# A nanobody against an Acinetobacter tetratricopeptide repeat protein

The target was a tetratricopeptide repeat protein from Acinetobacter, possibly just one domain of it. The site was a surface formed by helices and neighboring loops, and the binder was a 121-residue nanobody.

Target sequence: MNLKEAKEIFEQAIEANRNDNIDKAIELFSQIGKTSNEMKEIYAKAQLNLGNLLSDLKRFSEAEQAYKNVLRADRVESYASAQFNLG

Starting nanobody: QVQLQESGGGLVQAGGSLRLSCAASGRTSRLLRMGWFRQAPGKEREFVAAIELISGSTNYADSVKGRFTISRDNAKNTVYLQMNSLKPEDTAVYYCAASKLLSLLGAFDYWGQGTQVTVSS

Backbone model:
């Protein structure tokens, strides 16, 4: 998956959430992987969004894993966001 | 759902100041960003300021830098917009916005009803 494909999937996930299709949004965000250095930022955003959606569905163990994935992939801002949402 | 309620708008003379407030209520856990937009009659809604609720990092439109300050009180689920050195071109309806998801384009998910700010010359 290249950055262009990841951006398309990301926007589809955002749209799915807006249409109240939360399961689809979770599926789409989950497809975005940490496959290269240029993918690090979009992957971090996808994992933060995934964690928030899973938390809203009370799927806390899965949400925790998504937030922890950001800690390993972080830039400073993404790391701070993940630490807050683990709380 | 999240509900946003703006307050603090009104009529003020050029050079004056106003402080807008936006209180978030409802399911407010895990909000990631809040911000302010404005819309003058016959114009498109434009970005004014935003704050990341976790880090406190702020971002401003060039037209308001140095005059406007966004801040937060997380205990009250509230953000503020301090508007100083107001100009007639700042006249607009000001909208509060919030999001629980990060978008690639900076879009927001929740919107308030708006508060009118009128700056007379």

All structures and binding effects described here were computed, and none was measured. Residues are numbered sequentially along each chain, not by an antibody convention. Every swap was in the binder, and each step was applied to the best design so far.

## First contacts in CDR3 and CDR1

Consider first S103R, which was predicted to worsen binding. The binder's S103, in CDR3, had only grazed target F10, I14 and K45, and with arginine there the complex could not be modelled with confidence. A long, charged side chain may have fitted poorly beside those hydrophobic groups and a lysine. Serine was retained.

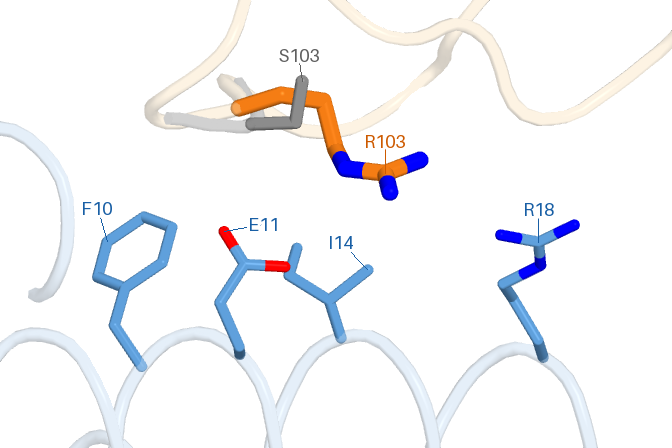
S103R is shown near target F10, E11, I14 and R18, with the old side chain gray, the new one orange and the target's residues blue. These views use one predicted model apiece and draw its polar contacts as dashes; the text goes by what most predictions agree on, which may be fewer bonds.

Judged against the starting design, S29F improved predicted binding and was carried forward. The CDR1 serine had no lasting contact, whereas phenylalanine lay against target L86, plausibly burying nonpolar surface. The binder also shifted, bringing its L32 onto target N52. Its E52 moved away from the like charge of target E77, and its I54 left target F84.

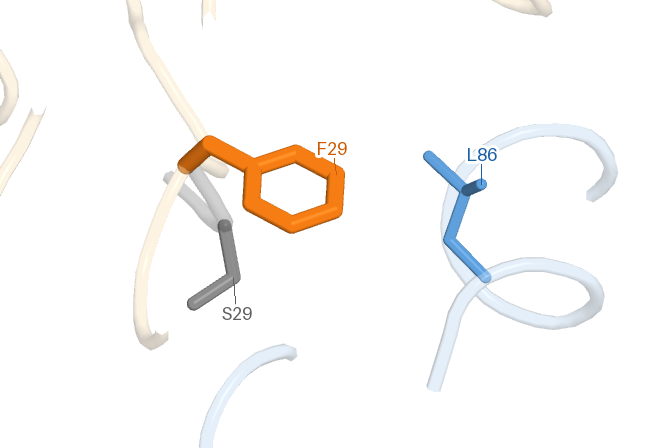
S29F is shown beside target L86, with the old binder laid onto the new pose.

## Leucines and isoleucine across the loops

The complex bearing L31V+L102Y was predicted to be looser than that of the best design so far. In CDR1, position 31 lost its backbone hydrogen bond to target Y79. In CDR3, tyrosine kept the backbone bond to target N49 but lacked leucine's packing against target K45 and L48. As the pose moved, binder R30 lost its bond to target N52, and binder L32 left target L48 and N52. Either swap could have been responsible, and neither was kept.

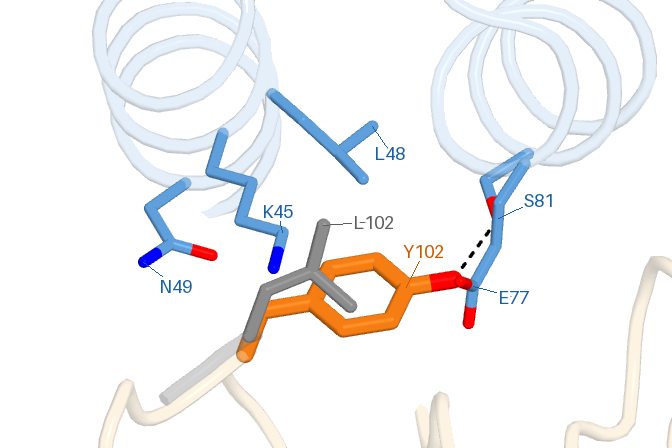
L102Y is shown with target K45, L48, N49, E77 and S81.

The predicted effect of L31E+I54M was unfavorable. Glutamate at 31 also lost the bond to target Y79. In CDR2, isoleucine had rested against target Y67, L71 and Y79, while methionine met L48 instead in a shifted pose. Giving up that hydrophobic patch may have been costly, but the swaps were not tested separately. Both were discarded.

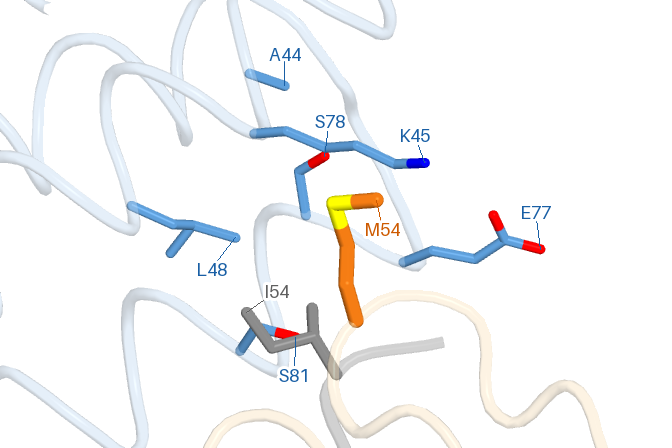
I54M is shown with target A44, K45, L48, E77, S78 and S81, with the old binder laid onto the new pose.

## Charged residues around target N52 and D56

Next came R33E+K100R, which tightened the modelled complex and was adopted. Position 33, in CDR1, had no steady contact before or after. Arginine at 100, in CDR3, repeated lysine's backbone hydrogen bond to target N52 and salt bridge to target D56. These unchanged contacts did not explain the gain, and neither swap could be credited alone.

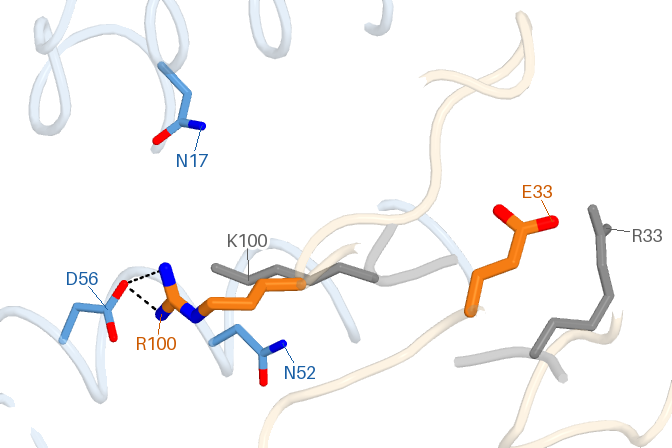
K100R and R33E are shown with target N17, N52 and D56.

Compared with this new best design, R30K made little difference to predicted binding. Both CDR1 residues bonded to target N52 through the backbone. Arginine had packed against target N52 and S55 and paired with D56, whereas lysine hydrogen-bonded to S55 and leaned on Y79. Either long, basic side chain apparently found useful partners, and arginine stayed.

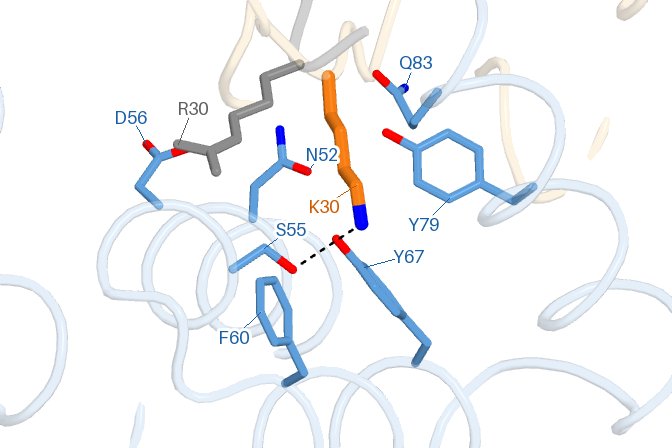
R30K is shown among target N52, S55, D56, F60, Y67, Y79 and Q83.

## The edges of CDR1 and CDR3

The complex with F29Y was predicted to be about as tight as before. Binder F29 by now only brushed target N85. Tyrosine packed against target Q83 and L86 and made a backbone hydrogen bond to Q83, while a shift brought binder R30 against target D56. The added contacts brought no clear benefit, so phenylalanine remained.

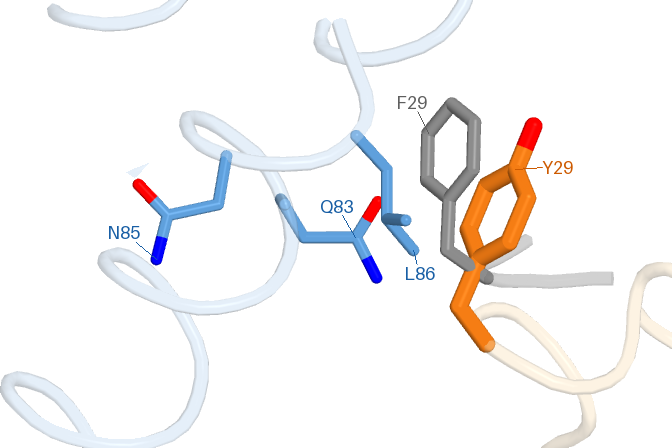
F29Y is shown with target Q83, N85 and L86.

The computed effect of A107G was negligible. Alanine and glycine at this CDR3 position both lay just within reach of target R18, so the methyl group probably contributed little. Alanine was left in place.

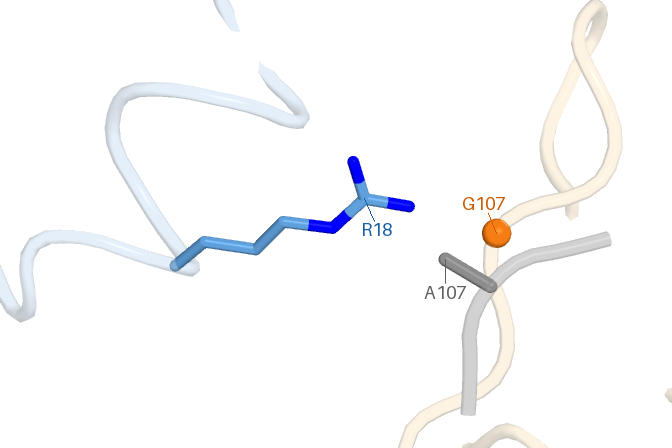
A107G is shown beside target R18.

## Nonpolar side chains on the target's helices

Now consider L101S, which was predicted to weaken binding greatly. This CDR3 leucine had nestled among target I14, N17, N49 and L53, and the serine variant had no reliable pose. A small polar group presumably could not fill the space or cover the nonpolar surfaces of I14 and L53. Leucine was retained.

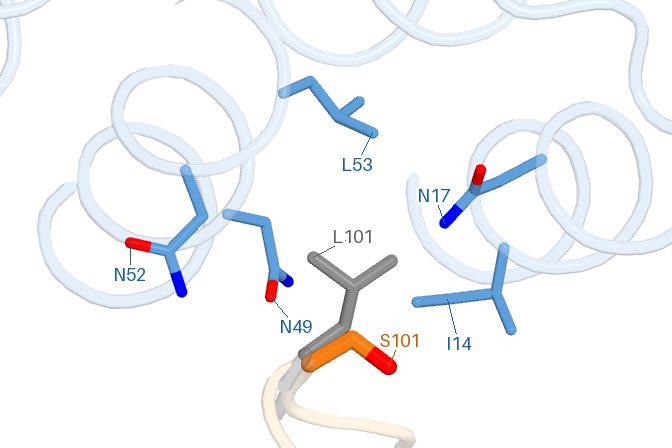
L101S is shown with target I14, N17, N49, N52 and L53.

Against the best design so far, L32F sharply diminished predicted binding and was dropped. Phenylalanine in CDR1 touched the same target residues as leucine, L48 and N52, but the binder moved and its I54 lost contact with target L48. The rigid ring may have been too bulky for a spot that leucine fitted.

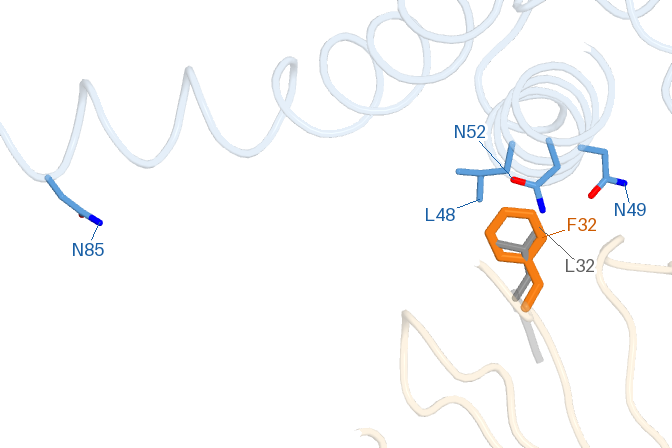
L32F is shown with target L48, N49, N52 and N85.

The modelled complex bearing L105F was essentially no tighter or looser. Both side chains at this CDR3 position rested against target E11, suggesting room for a ring but no reward for it. The swap was not kept.

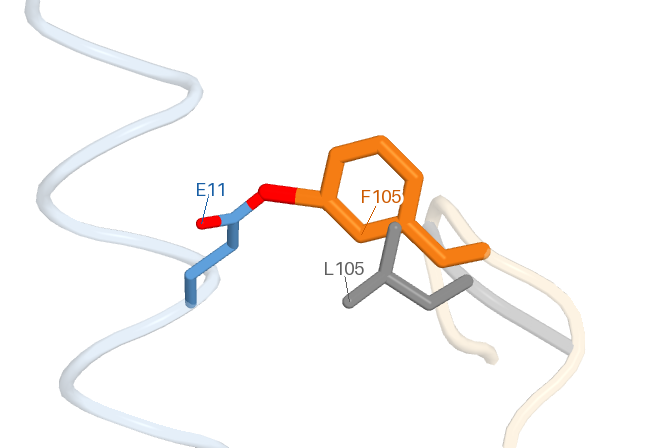
L105F is shown beside target E11.

The predicted effect of F29Y+L102D was strongly unfavorable, and the pair was discarded. Binder F29 had skimmed target N85, and binder L102 had packed on target K45 and bonded to N49 through the backbone. The variant could not be placed with confidence. Because F29Y alone had been neutral, aspartate was the likelier cause, perhaps because its short, charged side chain could not replace leucine's packing along the lysine.

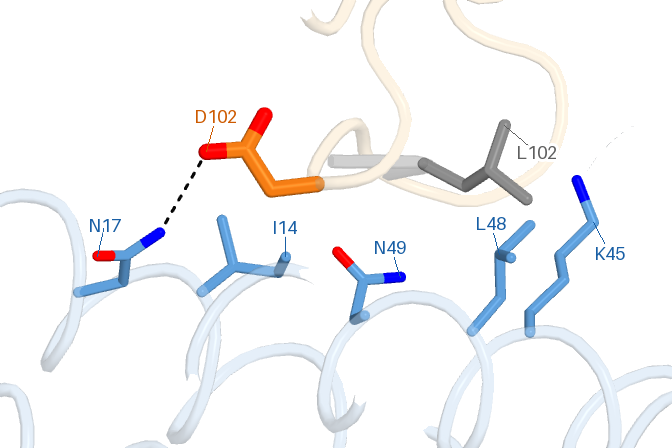
L102D is shown with target I14, N17, K45, L48 and N49.

Then came S103L, which loosened the modelled complex. Where serine had lightly touched target F10 and I14, leucine packed on I14 and made a backbone hydrogen bond to target K45. The pose shifted, bringing binder I54 onto target Y67. The gained contacts did not explain the loss, although the similar direction of S103R suggested that this position preferred a small residue. Serine stayed.

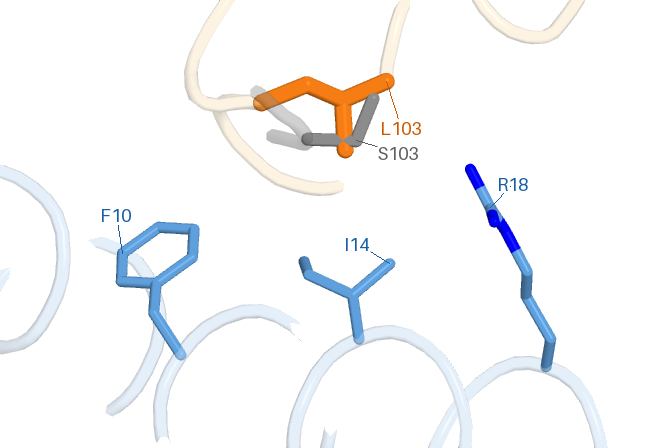
S103L is shown with target F10, I14 and R18.

## CDR2 and the surface around target K45

Relative to the best design so far, E52W improved predicted binding and was carried forward. The binder's glutamate, in CDR2, had formed a salt bridge with target K45. In a different pose, tryptophan lay across target A44, K45 and L48 and hydrogen-bonded to target Y79. A broad ring that buried nonpolar surface and could donate a hydrogen bond apparently outweighed the ion pair, though the new pose may also have contributed.

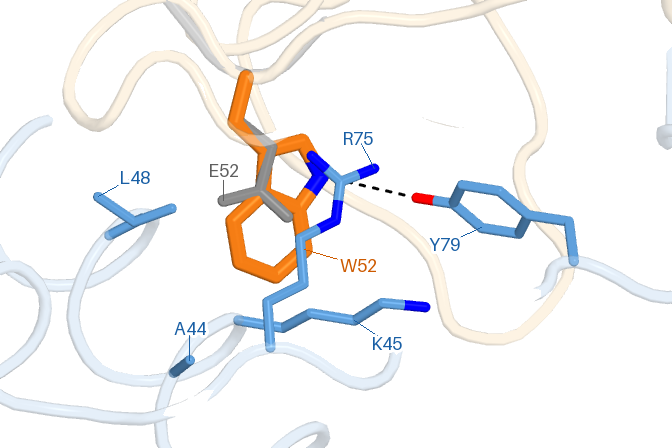
E52W is shown with target A44, K45, L48, R75 and Y79, with the old binder laid onto the new pose.

## CDR3 and CDR1 beside target N52

The complex bearing R100P+L102F was predicted to be far looser, and the pair was rejected. Binder R100 had bonded to target N52 and paired with D56, while binder L102 had packed on target K45 and L48 and bonded to N49. No dependable pose emerged for the variant. Proline lacks a charge and a backbone NH, and phenylalanine adds bulk, so either could have disrupted CDR3.

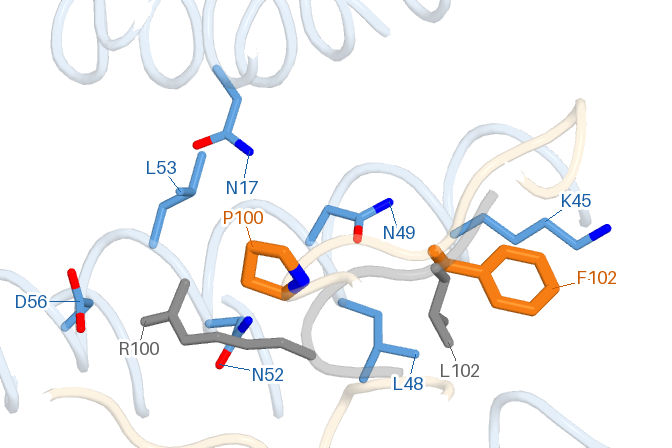
R100P and L102F are shown with target N17, K45, L48, N49, N52, L53 and D56.

The computed effect of R30G was markedly unfavorable. Glycine kept the backbone bond to target N52 but lost arginine's packing against target Y67. In the shifted pose, binder F29 reached target L86, but binder F47 left target F84, and binder I54 left target L48 and Y67. The long side chain had probably helped to seat the binder, and it was retained.

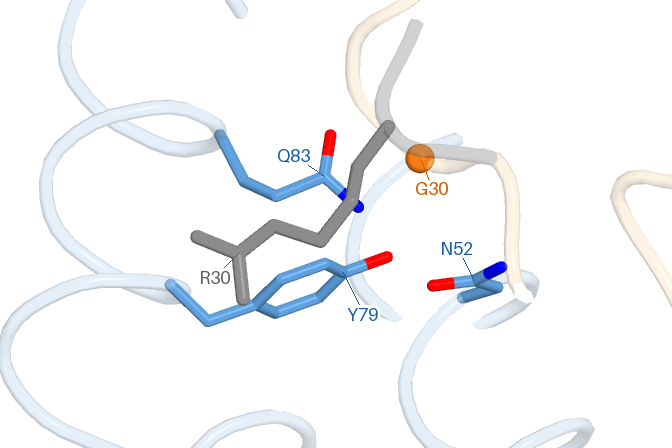
R30G is shown with target N52, Y79 and Q83, with the old binder laid onto the new pose.

Consider R30E+L105F, which was predicted to worsen binding substantially. Glutamate kept the backbone bond to target N52 but left Y67 and placed a negative charge near target D56. Position 105 went from grazing target Q83 and F84 to packing on E11. Binder L101 gained target I14 as the pose moved, but binder F47 left target F84, binder N59 left target Y79, and binder L104 lost its backbone bond to target K45. L105F had been neutral in an earlier design, so repulsion at position 30 was the more plausible cause. Neither swap was kept.

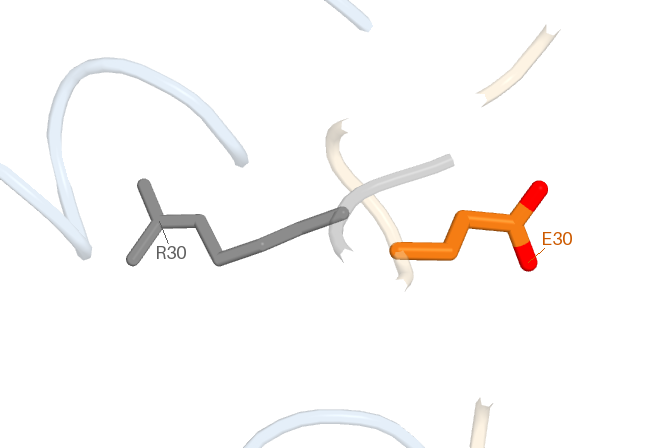
R30E is shown with the old binder laid onto the new pose and no target residue close enough to be drawn.

## The assembled interface

The best design overall carried S29F+R33E+E52W+K100R. It was predicted to bind far better than the starting nanobody, with a confidently modelled interface.

Final nanobody: QVQLQESGGGLVQAGGSLRLSCAASGRTFRLLEMGWFRQAPGKEREFVAAIWLISGSTNYADSVKGRFTISRDNAKNTVYLQMNSLKPEDTAVYYCAASRLLSLLGAFDYWGQGTQVTVSS

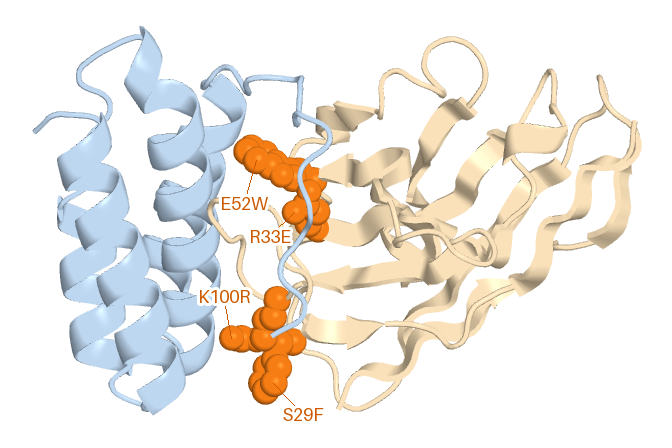
The whole final complex is shown with the target pale blue, the binder pale orange and the side chains that differ from the start as orange spheres.

## What this target wants from a binder

The predictions favored leucines laid along the target's helices. Binder L101 met target N17, N49 and L53, binder L32 met target L48 and N52, and binder L102 met target K45 and L48. Binder L104, never varied, covered target K7, F10, E11 and I42. Backbone hydrogen bonds to target K45, N49 and N52 accompanied this packing.

They also favored tryptophan at binder position 52, against target A44, K45, L48 and Y79, with binder I54 alongside on target L48 and Y67. Long, basic side chains suited binder positions 30 and 100, the latter pairing with target D56. An aromatic residue was preferred to serine at 29, although it had no steady contact in the final model. In that model binder E33 bonded to target Y79, and the untested binder residues F37, F47, F108 and W111 covered the target's loop region around F84 and L86.

The predictions argued against enlarging binder S103, replacing L101 with serine, putting phenylalanine at 32 or removing the side chain at 30. With less certainty, because the swaps came in pairs, they disfavored acids at 30 or 102, rings at 102, proline at 100, and the changes tried at 31 and 54. Positions 105 and 107 tolerated their swaps but offered no predicted gain.